Student: The target is a DUF4406 domain-containing protein from Gammaproteobacteria: MRKKIYIAGPMSGIPEFNKPAFISKASELEQEGYIVLNPAILPNGMTWEEYMYICIPMVSVADEIYMLKGWEESKGASIEHREALSMGKSVIYEC

The starting design is an 85-residue minibinder: GHLSKAFSKRVTEVLRKRAGLSTKSRHLLLEFIVDLEAAAKEPDRAKLFRKLKKEYRERAKGEGSEAPELAKAIQLIFDRAMKDV

The predicted pose of the binder on its target:
Amino acid sequence: MRKKIYIAGPMSGIPEFNKPAFISKASELEQEGYIVLNPAILPNGMTWEEYMYICIPMVSVADEIYMLKGWEESKGASIEHREALSMGKSVIYEC
Amino acid sequence: GHLSKAFSKRVTEVLRKRAGLSTKSRHLLLEFIVDLEAAAKEPDRAKLFRKLKKEYRERAKGEGSEAPELAKAIQLIFDRAMKDV
């Protein structure tokens, strides 16, 4: 079974909701053989709470979590990071 | 202004033991933890921790049958954070 990896990182307050960074990293991880769980493909227009309600379970499904640069400044990414640690997931950090 | 490694270990334990809570309830606890971490950087952090505990305990009341367990988890996390004050 291919491992699943979730990409977490800042989105709000960045041009294009930082989607280019998510999409670029997703492509790299797919080439490495991962099934990528990518929040950047979700439709625009939902509330922050609705995005979190979708994304926290995605963290739970993933085998590993990839943290994009700047995640420490994002409340949503920080929440996902804490959840990943509590569940014992492998966490990879972008330098 | 940071919370200790002991805080991190404690919150991981609290969350891991409560893996069966609904997504909404787990989100409430995770949000509380992240807000405490931000508040820990402030000069008046003990007062901020008490304010956050009050706010999150109030929110927890709206979680139906899970409210008692959330209140317990909030207290455990708060107590650990106060040891770093």
């Amino acid at each position: 079974m291919r491992k699943k990896i979730y990409i977490a990182g800042p989105m709000s307050g960045i041009p294009e909701f930082n989607k280019p960074a998510f999409i670029s990293k997703a492509s790299e991880l797919e080439q490495e053989g991962y099934i990528v769980l990518n929040p950047a493909i979700l439709p625009n227009g939902m509330t922050w709470e609705e995005y979190m309600y979708i994304c926290i379970p995605m963290v739970s499904v993933a085998d590993e979590i990839y943290m994009l640069k700047g995640w420490e400044e994002s409340k949503g990414a920080s929440i996902e990071h804490r959840e990943a640690l509590s569940m014992g997931k492998s966490v990879i950090y972008e330098c | 202004g940071h919370l200790s490694k002991a805080f991190s270990k404690r919150v991981t334990e609290v969350l891991r033991k409560r893996a069966g809570l609904s997504t909404k309830s787990r989100h409430l606890l995770l949000e509380f933890i992240v807000d405490l971490e931000a508040a820990a950087k402030e000069p008046d952090r003990a007062k901020l921790f008490r304010k956050l505990k009050k706010e999150y305990r109030e929110r927890a009341k709206g979680e139906g049958s899970e409210a008692p367990e959330l209140a317990k988890a909030i207290q455990l996390i708060f107590d650990r954070a106060m040891k770093d004050v």

How does it sit?

Tutor: Its second helix lies along a helical face of the target. Binder Thr23, His27, Leu30 and Val34 cover a largely nonpolar patch around target Ile56 and Ile79. Salt bridges join binder Glu31 and Asp35 to target Lys75, binder Glu37 to target Arg82, and binder Arg26 to target Glu83. The first helix leans on target Arg82 and Ser86. These structures and all the binding effects are computed, not measured, and may be mistaken.

Student: With that as the baseline, what comes of swapping binder Thr23 to Ile, Leu30 to Arg, Glu31 to Phe and Asp35 to Gln?

Tutor: This variant is predicted to weaken binding greatly, and no reliable pose emerges. Both acidic partners of target Lys75 disappear and a charge faces target Ile79, though the blame cannot be divided.

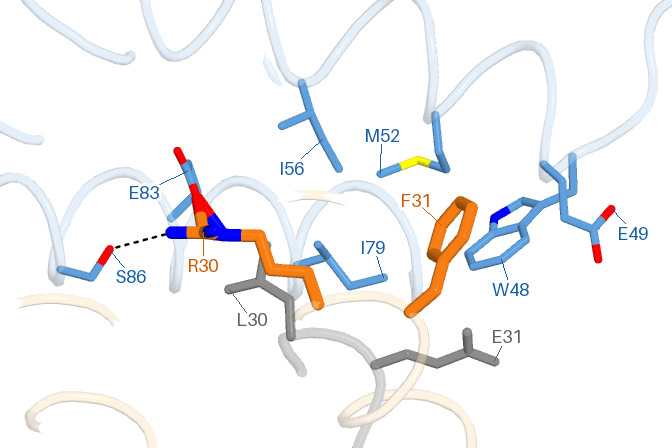
Leu30 to Arg and Glu31 to Phe near target Trp48, Ile56 and Ile79, with old side chains gray, new ones orange and target residues blue. Only one of the repeated predictions is pictured each time, with dashes for its possible hydrogen bonds; some don't hold up in repeat predictions, and the text doesn't count them.

Student: What about Ser8 to Trp, Arg16 to Tyr, His27 to Phe and Glu31 to Phe?

Tutor: That variant is far less likely to bind, by the model, which cannot place it with confidence. The large rings may crowd the interface, and Phe31 cannot form a salt bridge.

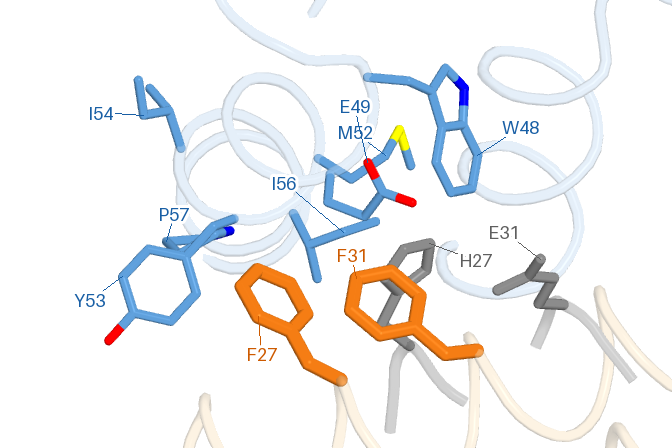
His27 to Phe and Glu31 to Phe near target Trp48, Met52 and Tyr53.

Student: And Arg16 to Leu with His27 to Tyr?

Tutor: The pair is expected to hurt. Position 16 loses its hydrogen bond to the backbone of target Ser86, while Tyr27 keeps target Trp48, Met52 and Ile79 but leaves Ile56. Either loss could matter.

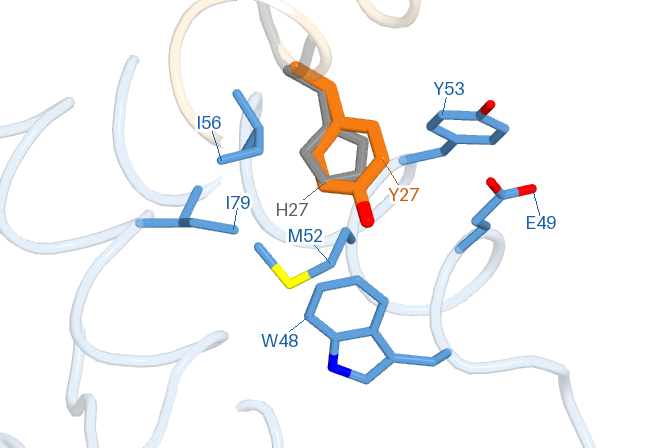
His27 to Tyr among target Trp48, Met52, Ile56 and Ile79.

Student: What does Val11 to Gly do in the first helix?

Tutor: It is predicted to destabilize the complex. Valine rested against target Arg82, which glycine has no side chain to reach, and binder His27 slips off target Ile79. Glycine's flexibility may also loosen the helix.

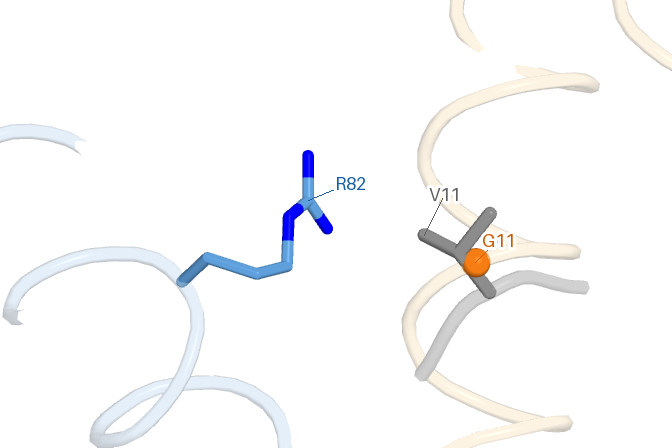
Val11 to Gly beside target Arg82.

Student: How about Ile33 to Val with Tyr56 to Phe?

Tutor: They are predicted to strengthen binding, and both enter the baseline. The smaller Val33 still lies against target Arg82, while Phe56, in the binder's third helix, gives up a glancing contact with target Lys75. These contacts don't explain the gain.

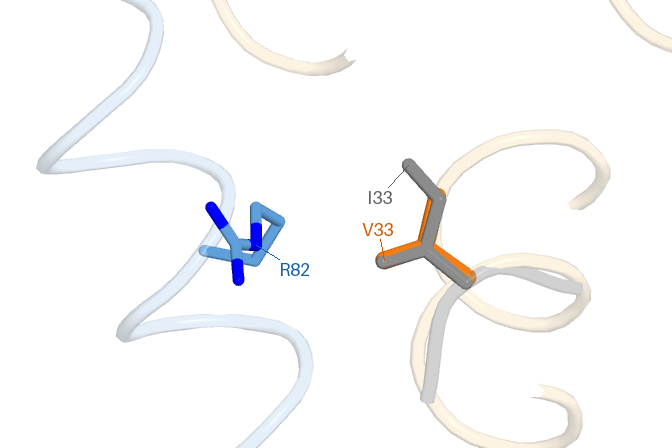
Ile33 to Val beside target Arg82.

Student: And Ser8 to Tyr?

Tutor: Binding is predicted to weaken sharply, with no dependable pose. Serine only grazed target Arg82, so perhaps there is room here for a small side chain but not a ring.

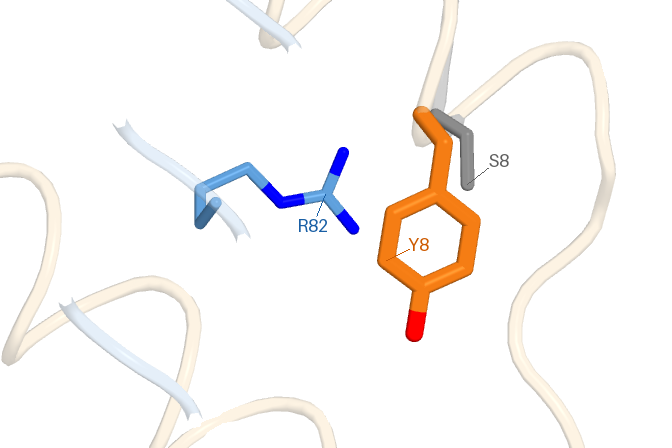
Ser8 to Tyr beside target Arg82, with the variant overlaid on the baseline pose.

Student: What about Val11 to Ala?

Tutor: This is predicted to stabilize the complex greatly, and it becomes the baseline. Ala11 only brushes target Arg82 and Ser86, but binder Ser8 and Thr12 now hydrogen-bond to that arginine, Ser8 through both backbone and side chain. Alanine plausibly makes room for these bonds while supporting the helix, as glycine would not.

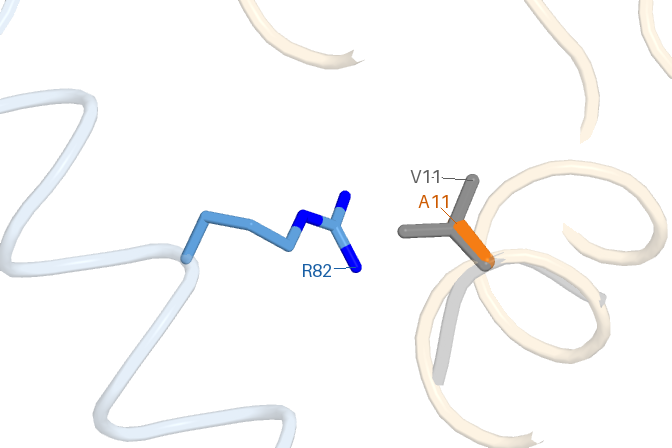
Val11 to Ala beside target Arg82.

Student: What follows from Lys9 to Asp, Arg16 to Ser, Lys51 to Glu and Arg80 to Glu?

Tutor: The set is expected to help, and all four are carried forward. Ser16 gives up the hydrogen bond to target Ser86, and the others have no lasting target contact before or after. The more negative overall charge might contribute, but the contacts offer no explanation.

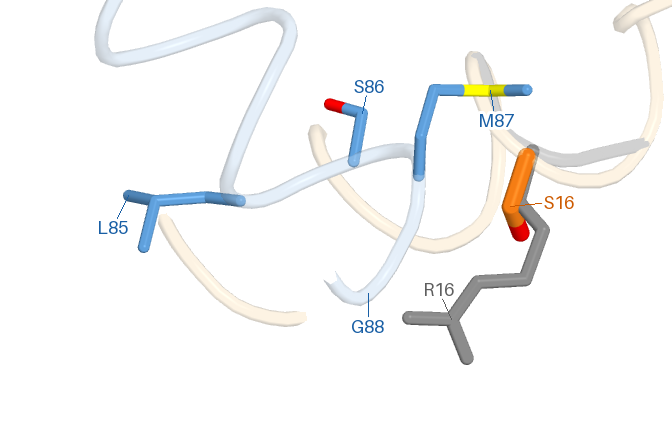
Arg16 to Ser near target Leu85, Ser86 and Met87.

Student: And Ser8 to Ala?

Tutor: Predicted binding is about unchanged, so the baseline keeps serine. The side-chain hydrogen bond to target Arg82 goes while the backbone one stays, suggesting the hydroxyl is dispensable.

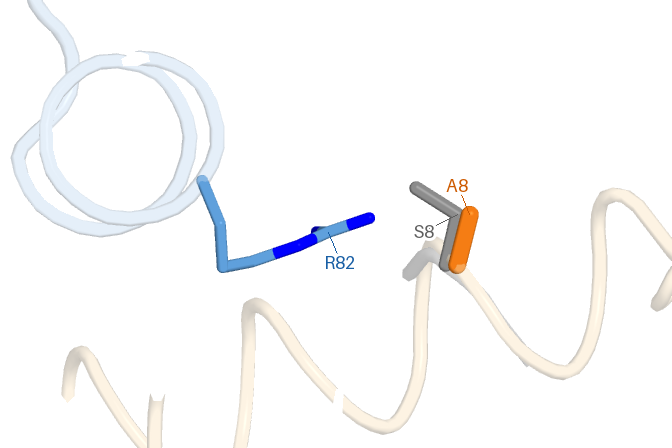
Ser8 to Ala beside target Arg82.

Student: How do Leu15 to Ile, Ala19 to Met, Glu31 to Ala and Val34 to Ala fare?

Tutor: They are predicted to weaken binding. Ile15 loses target Arg82, and Ala31 loses both target Trp48 and the salt bridge to Lys75. Met19 still meets target Met87, and Ala34 meets target Lys75 and Ile79. New contacts around target Leu85 and Ser86 apparently don't compensate.

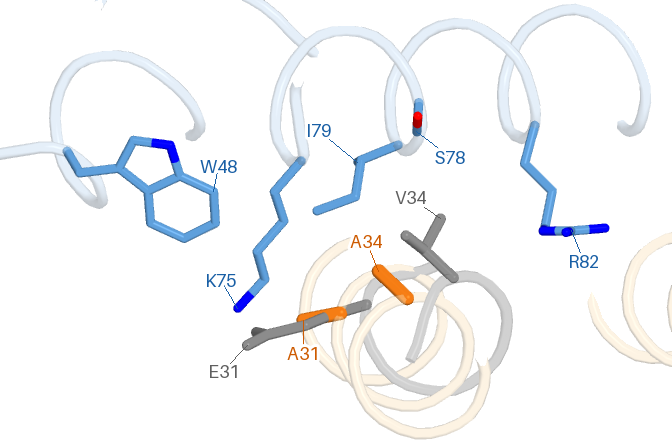
Val34 to Ala and Glu31 to Ala near target Trp48, Lys75 and Ile79.

Student: What about His2 to Asn, Thr12 to His, Ser16 to Arg and His27 to Phe?

Tutor: The variant is about as likely to bind, by the model, and the baseline stands. Phe27 trades a hydrogen bond to target Glu49 for broader packing that reaches target Tyr53. His12 adds packing against target Arg82 and Leu85, but binder Ser8 loses its bonds to that arginine. Gains and losses may cancel.

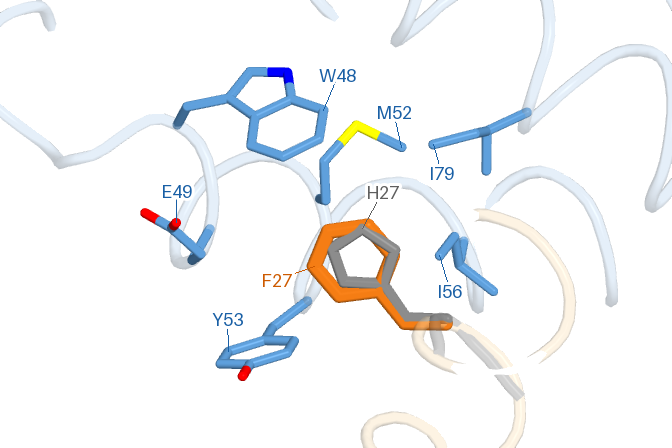
His27 to Phe among target Trp48, Glu49, Met52 and Tyr53.

Student: And Leu15 to Met, Ala19 to Asp, Arg26 to Lys and Glu31 to Lys?

Tutor: These are expected to hurt badly, leaving the binder's placement uncertain. Lys31 would face target Lys75, turning attraction into repulsion, and Asp19 would put a charge against nonpolar target Met87. Neither effect is isolated here.

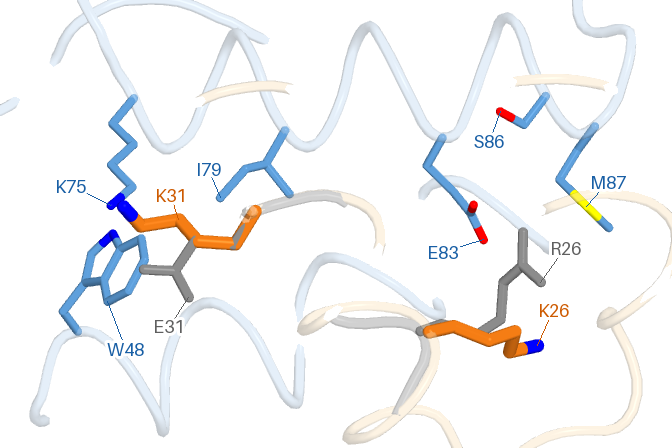
Glu31 to Lys and Arg26 to Lys near target Lys75 and Glu83, overlaid on the baseline pose.

Student: What does Leu30 to His do?

Tutor: It is predicted to destabilize the complex severely. Histidine gains a hydrogen bond to target Glu83 but loses target Ile56, as does binder His27, and binder Leu15 comes away from target Arg82 and Ser86. This central spot seems to need a nonpolar fit more than a polar bond.

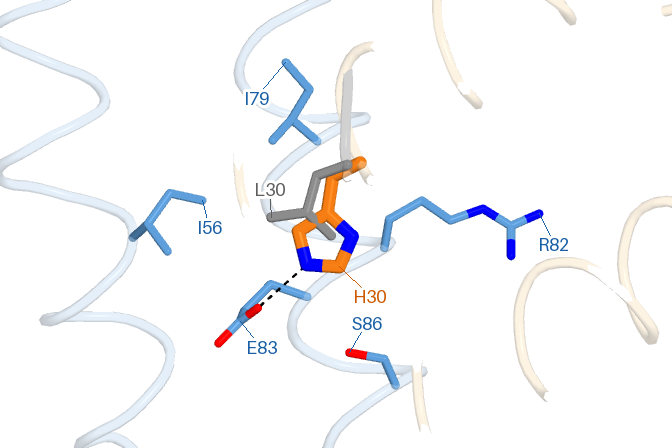
Leu30 to His among target Ile56, Ile79, Arg82 and Glu83.

Student: How about His27 to Asn, Leu30 to Val, Glu31 to Arg and Glu37 to Asp?

Tutor: By the model, binding becomes far less likely. The binder adopts a different pose, with Val30 against target Val91 and Tyr93, and positions 31 and 37 lose their salt bridges. Shorter side chains and a reversed charge probably spoil the original fit together.

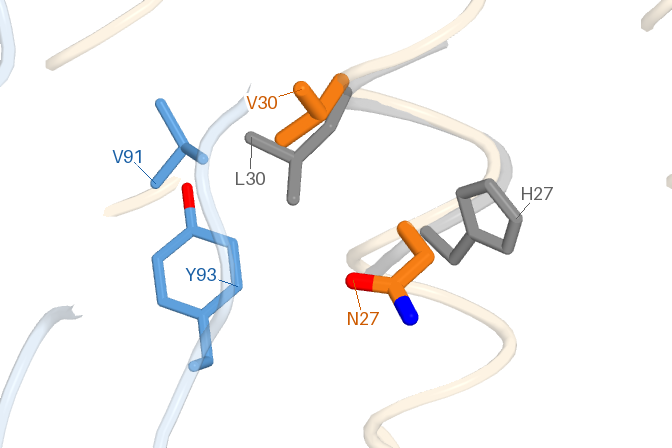
Leu30 to Val and His27 to Asn near target Val91 and Tyr93, with the old binder overlaid on the new pose.

Student: And Glu31 to Ala alone?

Tutor: It is predicted to weaken binding greatly, with no trustworthy pose. Glutamate both paired with target Lys75 and lay against target Trp48 and Ile79, which seems to outweigh its nearness to the like-charged target Glu49. Why the earlier combination containing this swap suffered less is unclear.

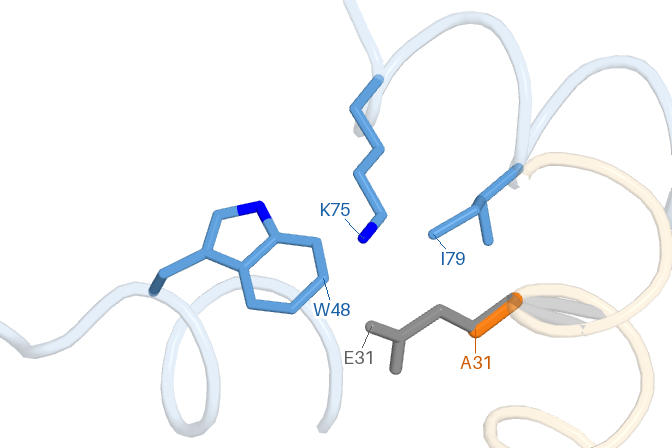
Glu31 to Ala near target Trp48, Lys75 and Ile79, overlaid on the baseline pose.

Student: What about Asp35 to Gln alone?

Tutor: That is expected to hurt a great deal. Neutral glutamine only skims target Lys75, where aspartate made a salt bridge, and binder Glu31 loses its packing against target Trp48. The lysine appears to need both acids.

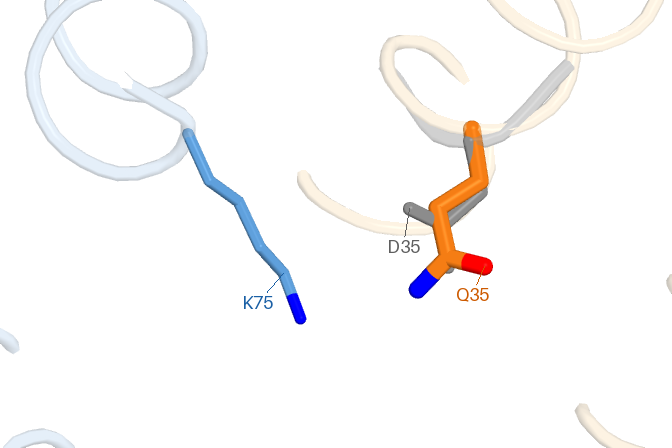
Asp35 to Gln beside target Lys75.

Student: And Val34 to Tyr?

Tutor: It is expected to make little difference, so valine stays. Tyrosine keeps target Ser78 and exchanges target Ile79 for Lys75. Elsewhere, contacts shift around target Ser86 and some packing on target Ile56 and Ile79 is lost. The position seems to tolerate a ring without profiting from it.

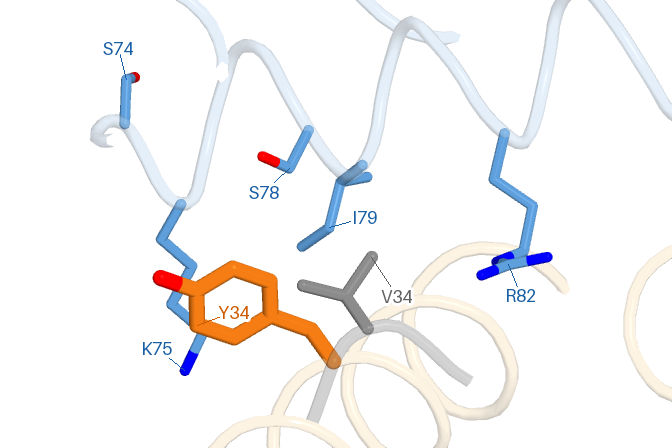
Val34 to Tyr near target Lys75, Ser78 and Ile79.

Student: What happens with Leu15 to Asn?

Tutor: The swap is predicted to destabilize the complex strongly. Leucine covered target Arg82 and Ser86, whereas asparagine hardly reaches the serine, and binder Leu30 loses target Ile56. A polar amide is probably a poor partner for the arginine's hydrocarbon stem.

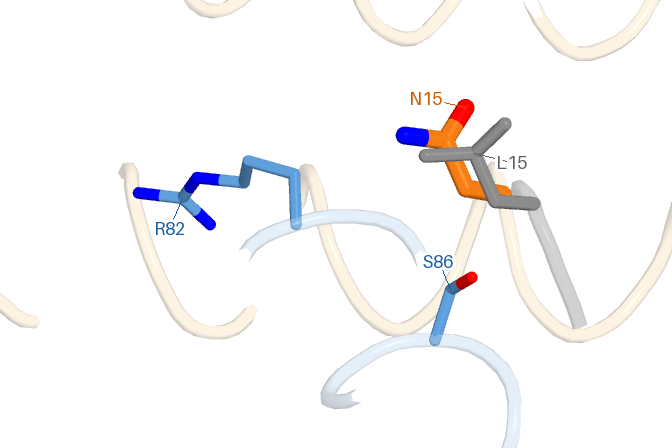
Leu15 to Asn beside target Arg82 and Ser86.

Student: And Thr23 to Ile, His27 to Tyr, Glu31 to Ala and Asp35 to Leu?

Tutor: This variant is much less likely to bind, by the model, and has no convincing pose. It removes both acids facing target Lys75, each costly to lose alone, though the swaps at 23 and 27 may contribute.

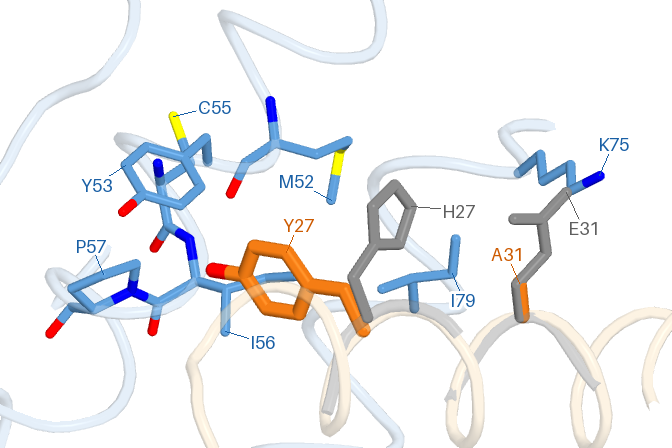
His27 to Tyr and Glu31 to Ala near target Met52, Ile56 and Lys75, overlaid on the baseline pose.

Student: Which design comes out best overall?

Tutor: The baseline carrying Lys9 to Asp, Val11 to Ala, Arg16 to Ser, Ile33 to Val, Lys51 to Glu, Tyr56 to Phe and Arg80 to Glu. Its interface is confidently modelled, and it is predicted to bind far better than the start: GHLSKAFSDRATEVLSKRAGLSTKSRHLLLEFVVDLEAAAKEPDRAKLFRELKKEFRERAKGEGSEAPELAKAIQLIFDEAMKDV

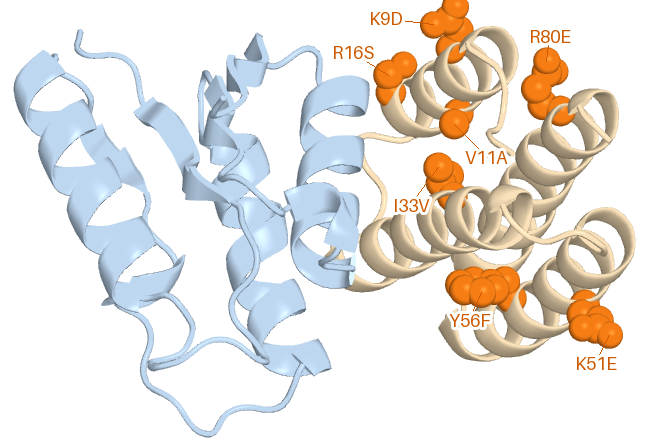
The final complex, with the target pale blue, the binder pale orange and side chains that differ from the start as orange spheres.

Student: So what does this target want from a binder?

Tutor: The predictions favor acids at binder positions 31 and 35 for target Lys75, leucine at 30 for target Ile56 and Ile79, and leucine at 15 for target Arg82 and Ser86. They also favor alanine at 11 and a small residue at 8, which seem to let the first helix hydrogen-bond to target Arg82. Binder Thr23 and His27 add packing, and Arg26 and Glu37 add salt bridges, though none was swapped alone. Position 34 accepts valine or tyrosine.

They argue against removing either acid facing target Lys75, putting polar side chains at binder positions 15 or 30, placing a bulky ring at 8, or trimming 11 all the way to glycine.